# Nanobody changes against a DSP-PTPase phosphatase

The target was the DSP-PTPase phosphatase fused to NAD+ Kinase domain-containing protein from Pseudomonadota, possibly just one domain of it.

Target sequence: MGDPIDIPNWYRLDDQLTTSGQPSGEQLAAIAALGVRDVINLALHDHPRALPDEAATVAALGMRYIHIPVVFDAPTTADFERFCAAMADRGTRPVHVHCIVNARVSAFLYRYRREVLGWDEAQARPALDAIWRPGGVWARFIGDTARAELPHQMMATPPQT

Starting nanobody, numbered sequentially along the chain: QVQLVESGGGLVQPGGSLRLSCAASGSDFDYSDFGWYRQAPGKQRELVAHINRVGQGNYADSVKGRFTISRDNAKNTVYLQMNSLKPEDTAVYYCNESRLSFSGGSDDGELTTVSWGQGTQVTVSS

All structures and outcomes here were computed, and none was checked by experiment.

## Step 1: D33S and L100N

Together, D33S in CDR1 and L100N in CDR3 were predicted to be strongly deleterious, leaving no reliable pose. Binder Asp33 had only grazed target Asn9, whereas Leu100 had nestled against target Val101, Ile131 and Met154. A polar amide probably suited that greasy patch poorly, though the changes were not separated.

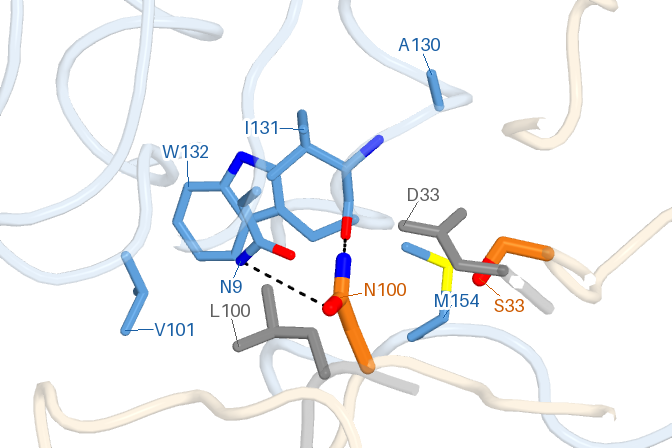
L100N and D33S near target Asn9, Val101, Ile131 and Met154, with old side chains gray, new ones orange and target residues blue. These views use one predicted model apiece and draw its polar contacts as dashes; a bond that most other predictions lack is treated as absent in the text.

## Step 2: Y59R and S106D

Y59R in CDR2 with S106D in CDR3 was predicted to be beneficial and became the running best. Binder Ser106 had lacked a steady partner, but aspartate hydrogen-bonded to target His47 and formed a salt bridge with Arg49. Position 59 stayed marginal, making the new charge pair the likelier cause.

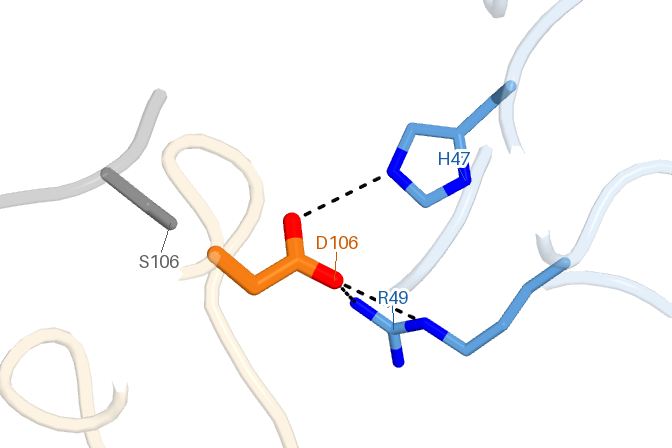
S106D with target His47 and Arg49.

## Step 3: V54L and G109I

The prediction for V54L in CDR2 and G109I in CDR3 was strongly deleterious. Leucine kept valine's contacts with target Tyr11 and Ala130. Ile109 reached target Val101 and Met154, but glycine's backbone hydrogen bond to target Arg49 vanished, and binder Leu100 lost Val101. The branched side chain may have distorted the loop.

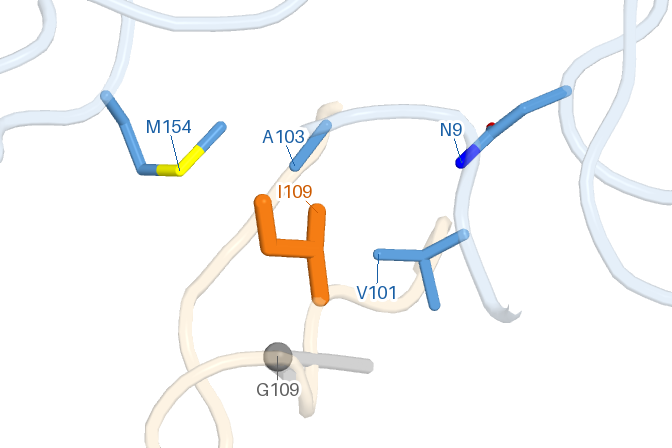
G109I with target Val101 and Met154.

## Step 4: R99Y and D108Y

Two CDR3 tyrosines, R99Y and D108Y, were predicted to be highly deleterious, and no convincing complex emerged. Binder Arg99 had only brushed target Met154. Asp108 had more to lose: a salt bridge to target Arg104, a hydrogen bond to His47, and packing against Phe72 and Ile100.

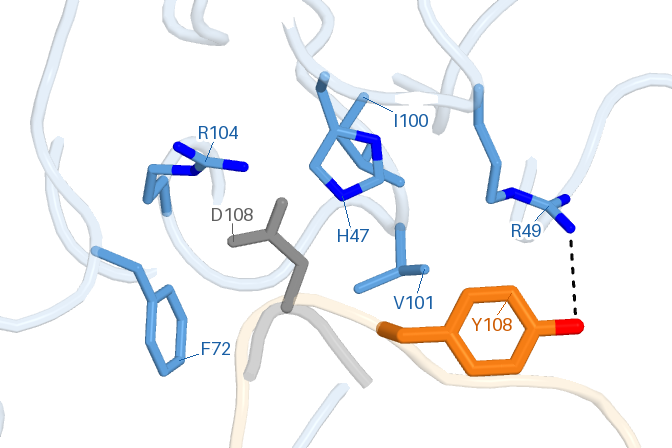
D108Y with target His47, Phe72, Ile100 and Arg104.

## Step 5: R53I

On its own, R53I in CDR2 was predicted to be strongly deleterious. The arginine had hydrogen-bonded to target Asn9 and the backbone of helical Ala130. Isoleucine merely leaned on Ala130, suggesting that this site needed a long hydrogen-bond donor.

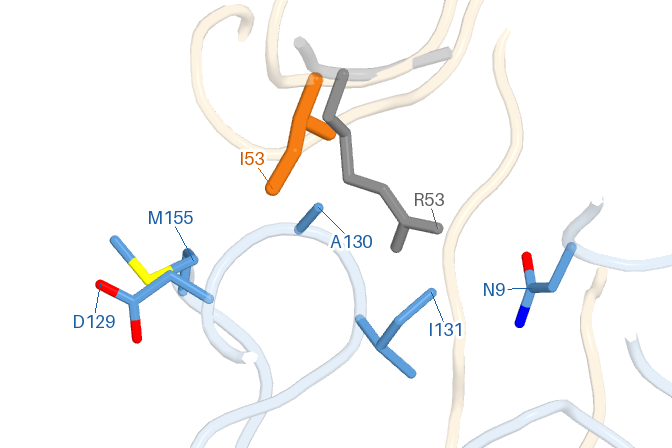
R53I with target Asn9 and Ala130.

## Step 6: V54I and R59K

Though conservative, V54I and R59K in CDR2 were predicted to be deleterious. Ile54 kept target Tyr11 but lost Ala130, while Lys59 remained peripheral. Binder His50 and Asn58 also slipped off target Ile5, and Asp106 lost its hydrogen bond to target His47. The larger residue at 54 may have nudged the nanobody out of position.

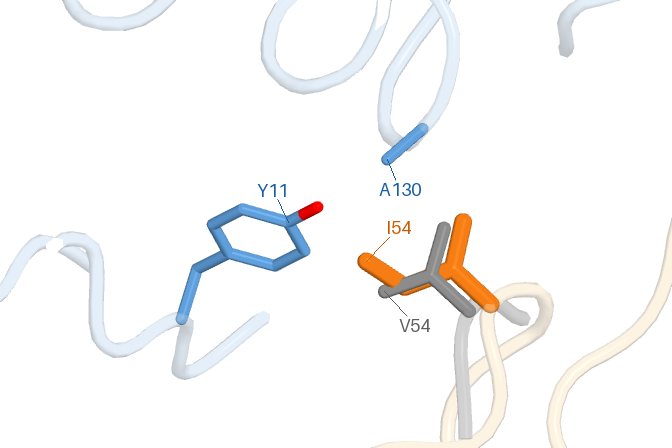
V54I with target Tyr11 and Ala130.

## Step 7: D108Y

D108Y alone was predicted to be deleterious. The tyrosine lay against target His47, Phe72 and Arg104, but aspartate's salt bridge and hydrogen bond were gone, and packing apparently could not replace them. The milder loss than in step 4 implied that R99Y had added damage there.

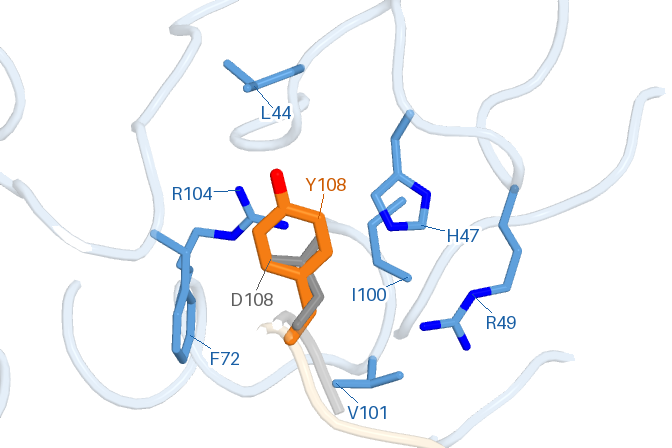
D108Y with target His47, Phe72 and Arg104.

## Step 8: D30I, Y31L and N58E

Combining D30I and Y31L in CDR1 with N58E in CDR2 was predicted to be severely deleterious, with no dependable pose. Binder Asp30 had no lasting contact, but Tyr31 had covered target Met155 and Ala156, and Asn58 had hydrogen-bonded to the backbone of target Asp3. Losing the ring or placing glutamate by that acidic stretch could each have hurt.

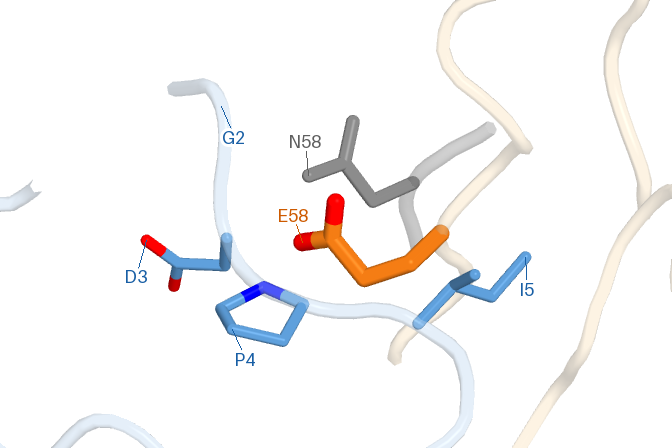
N58E with target Gly2, Asp3 and Ile5.

## Step 9: R53G and D108N

R53G with D108N was predicted to be strongly deleterious, yielding no credible complex. Glycine removed the side chain that had reached target Asn9 and Ala130. Asparagine kept aspartate's shape but lacked the charge to pair with target Arg104. Both plausibly contributed.

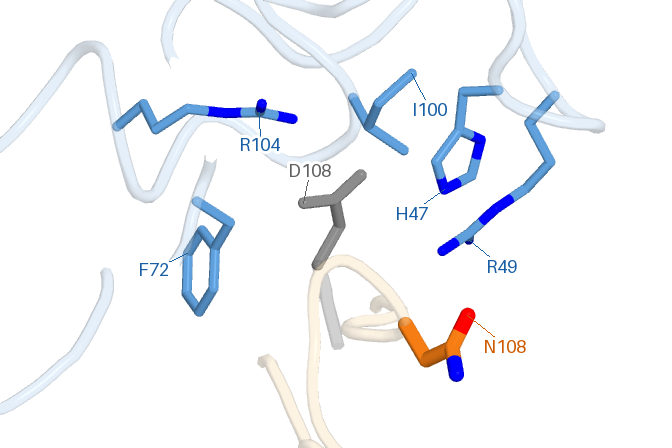
D108N with target His47 and Arg104.

## Step 10: R53L and E110R

For R53L and the CDR3 change E110R, the prediction was strongly deleterious, without a settled pose. Leucine could not supply Arg53's hydrogen bonds. Binder Glu110 had only skirted target Arg49 and Val101, but reversing its charge may have repelled that arginine.

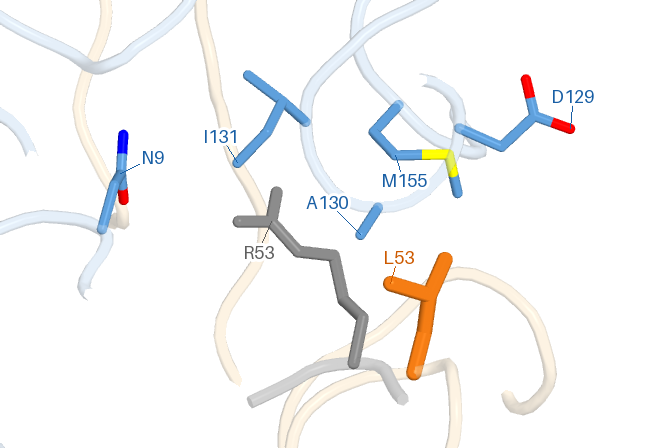
R53L with target Asn9 and Ala130.

## Step 11: D107S

The single CDR3 change D107S was predicted to be beneficial and gave a new running best. Binder Asp107 had sat close to target Asp73, whereas serine just brushed Phe72. Binder Tyr31 also picked up target Met154. The gain most likely came from relieving repulsion between the acids.

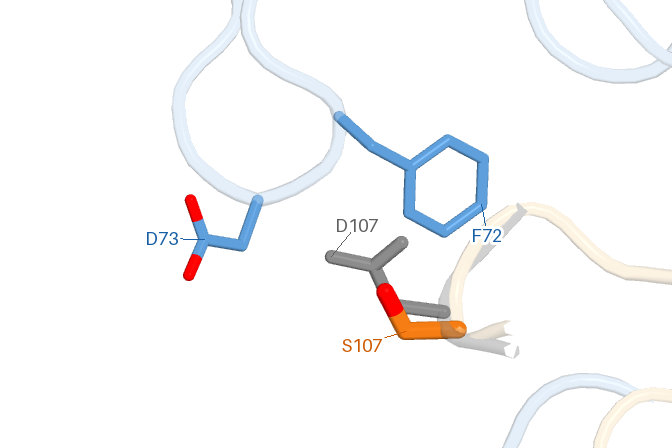
D107S with target Phe72 and Asp73.

## Step 12: R59Y and T113D

R59Y with T113D in CDR3 was predicted to be neutral, so the running best stood. Either residue at 59 only grazed target Ile5, and position 113 found no steady partner. Binder Arg53 traded target Asn9 and Met154 for Ala130 and the Asp129 backbone. Restoring tyrosine at no net cost supported S106D as the likely source of the gain in step 2.

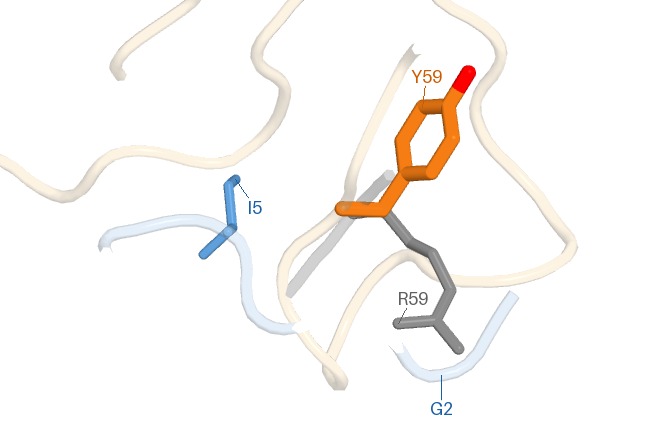
R59Y with target Gly2 and Ile5.

## Step 13: Q56R and V114L

Pairing Q56R in CDR2 with V114L in CDR3 was predicted to be strongly deleterious, and no trustworthy pose remained. Binder Gln56 had rested on target Tyr11 and hydrogen-bonded to the Arg12 backbone, along a strand. Val114 had no stable contact. These contacts did not explain so large a loss.

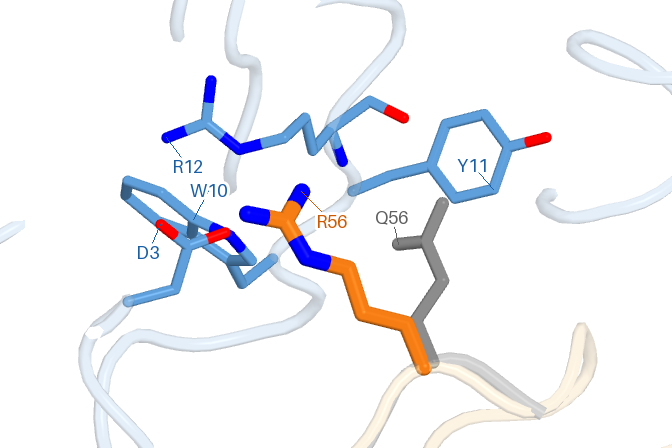
Q56R, laid onto the earlier design's pose, with target Tyr11 and Arg12.

## Step 14: R59L and D108F

R59L and D108F were predicted to be highly deleterious. Position 59 stayed at the fringe, but the nanobody shifted. Phe108 lay against target Phe72 and Val101, with a backbone hydrogen bond to Arg49, and gave up His47 and Arg104. Again, an aromatic ring seemed a poor substitute for the carboxylate.

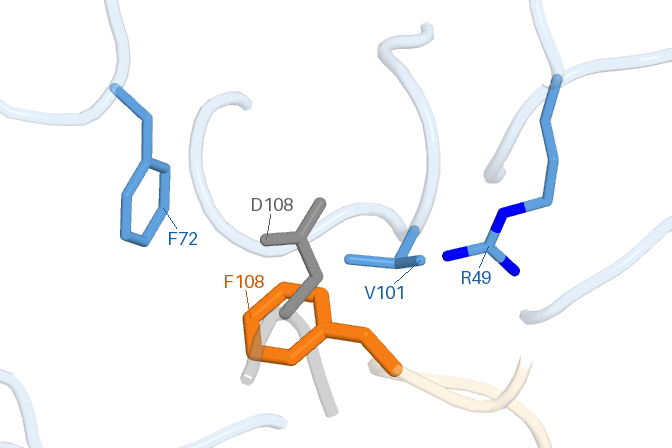
D108F with target Arg49, Phe72 and Val101, the old binder laid onto the new pose.

## Step 15: R53S, L100G and E110D

Three shortened side chains, R53S, L100G and E110D, were predicted to be severely deleterious, with no reliable placement. Serine probably lacked Arg53's reach to target Asn9 and Met154, and glycine removed Leu100's cover of target Val101, Ile131 and Met154. Binder Glu110 had been marginal, but blame could not be apportioned.

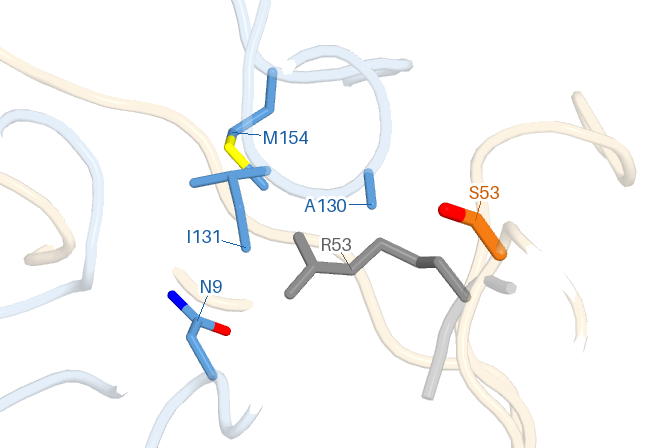
R53S with target Asn9 and Met154.

## Step 16: D33T, Q56R and L111I

D33T, Q56R and the CDR3 change L111I were together predicted to be beneficial and became the running best. Binder Thr33 lost aspartate's faint touch on target Asn9. Arg56 kept glutamine's contacts and added a hydrogen bond to target Tyr11, while Ile111 retained target Pro8 and Asn9 and added Val101. Elsewhere, binder His50 hydrogen-bonded to the target Ile5 backbone, and Arg53 moved from target Asn9 to Trp132, near the like-charged Arg133.

No change could be credited alone. Arginine was evidently acceptable at 56 here, so the loss in step 13 may have reflected V114L or the combination.

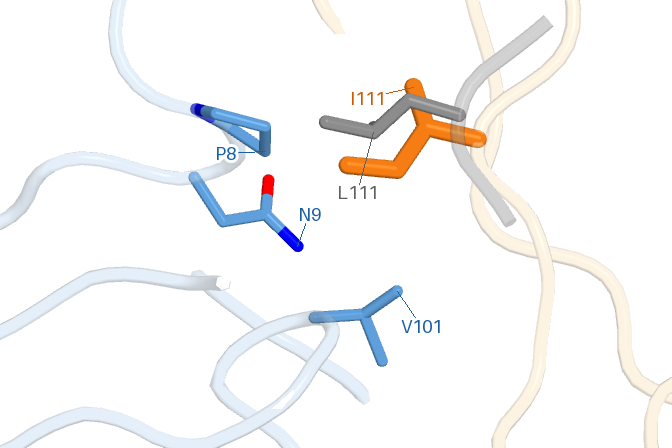
L111I with target Pro8, Asn9 and Val101.

## The final design

The best design overall carried D33T, Q56R, Y59R, S106D, D107S and L111I. Its interface was modelled with confidence and predicted to be far better than the starting one.

Final sequence: QVQLVESGGGLVQPGGSLRLSCAASGSDFDYSTFGWYRQAPGKQRELVAHINRVGRGNRADSVKGRFTISRDNAKNTVYLQMNSLKPEDTAVYYCNESRLSFSGGDSDGEITTVSWGQGTQVTVSS

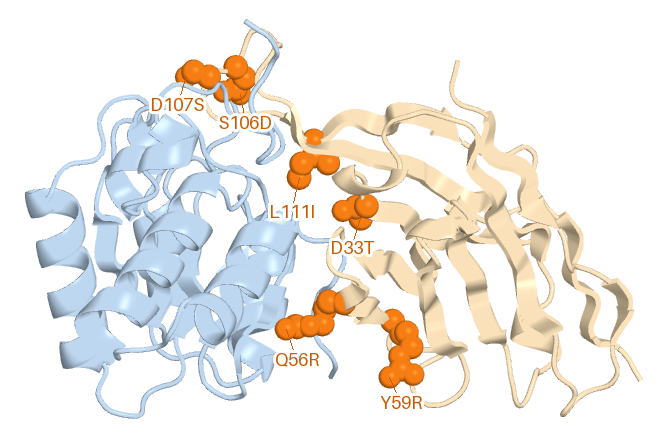
The final complex, with the target pale blue, the binder pale orange and side chains differing from the start as orange spheres.

## What this target wants

The predictions favored precisely placed charge in CDR3: aspartates at binder positions 106 and 108 facing target His47, Arg49 and Arg104, with a small neutral residue at 107 beside target Asp73. They also favored keeping Gly109, whose backbone bonded to target Arg49.

Hydrophobic contact came from binder Leu100 and Ile111 around target Val101, Phe102 against target Phe72 and Trp132, and Leu47 against target Ile5, although none was varied alone. In CDR2, the preferred designs had arginine at 53, finally bonded to target Gln153, compact valine at 54, and a long hydrogen-bond donor at 56 beside target Tyr11 and Arg12. Position 59 appeared permissive.

The predictions argued most directly against an aromatic residue at 108, a short hydrophobic one at 53 and an acid at 107. Less certainly, they disfavored enlarging 54 or 109 and making 100 polar or small.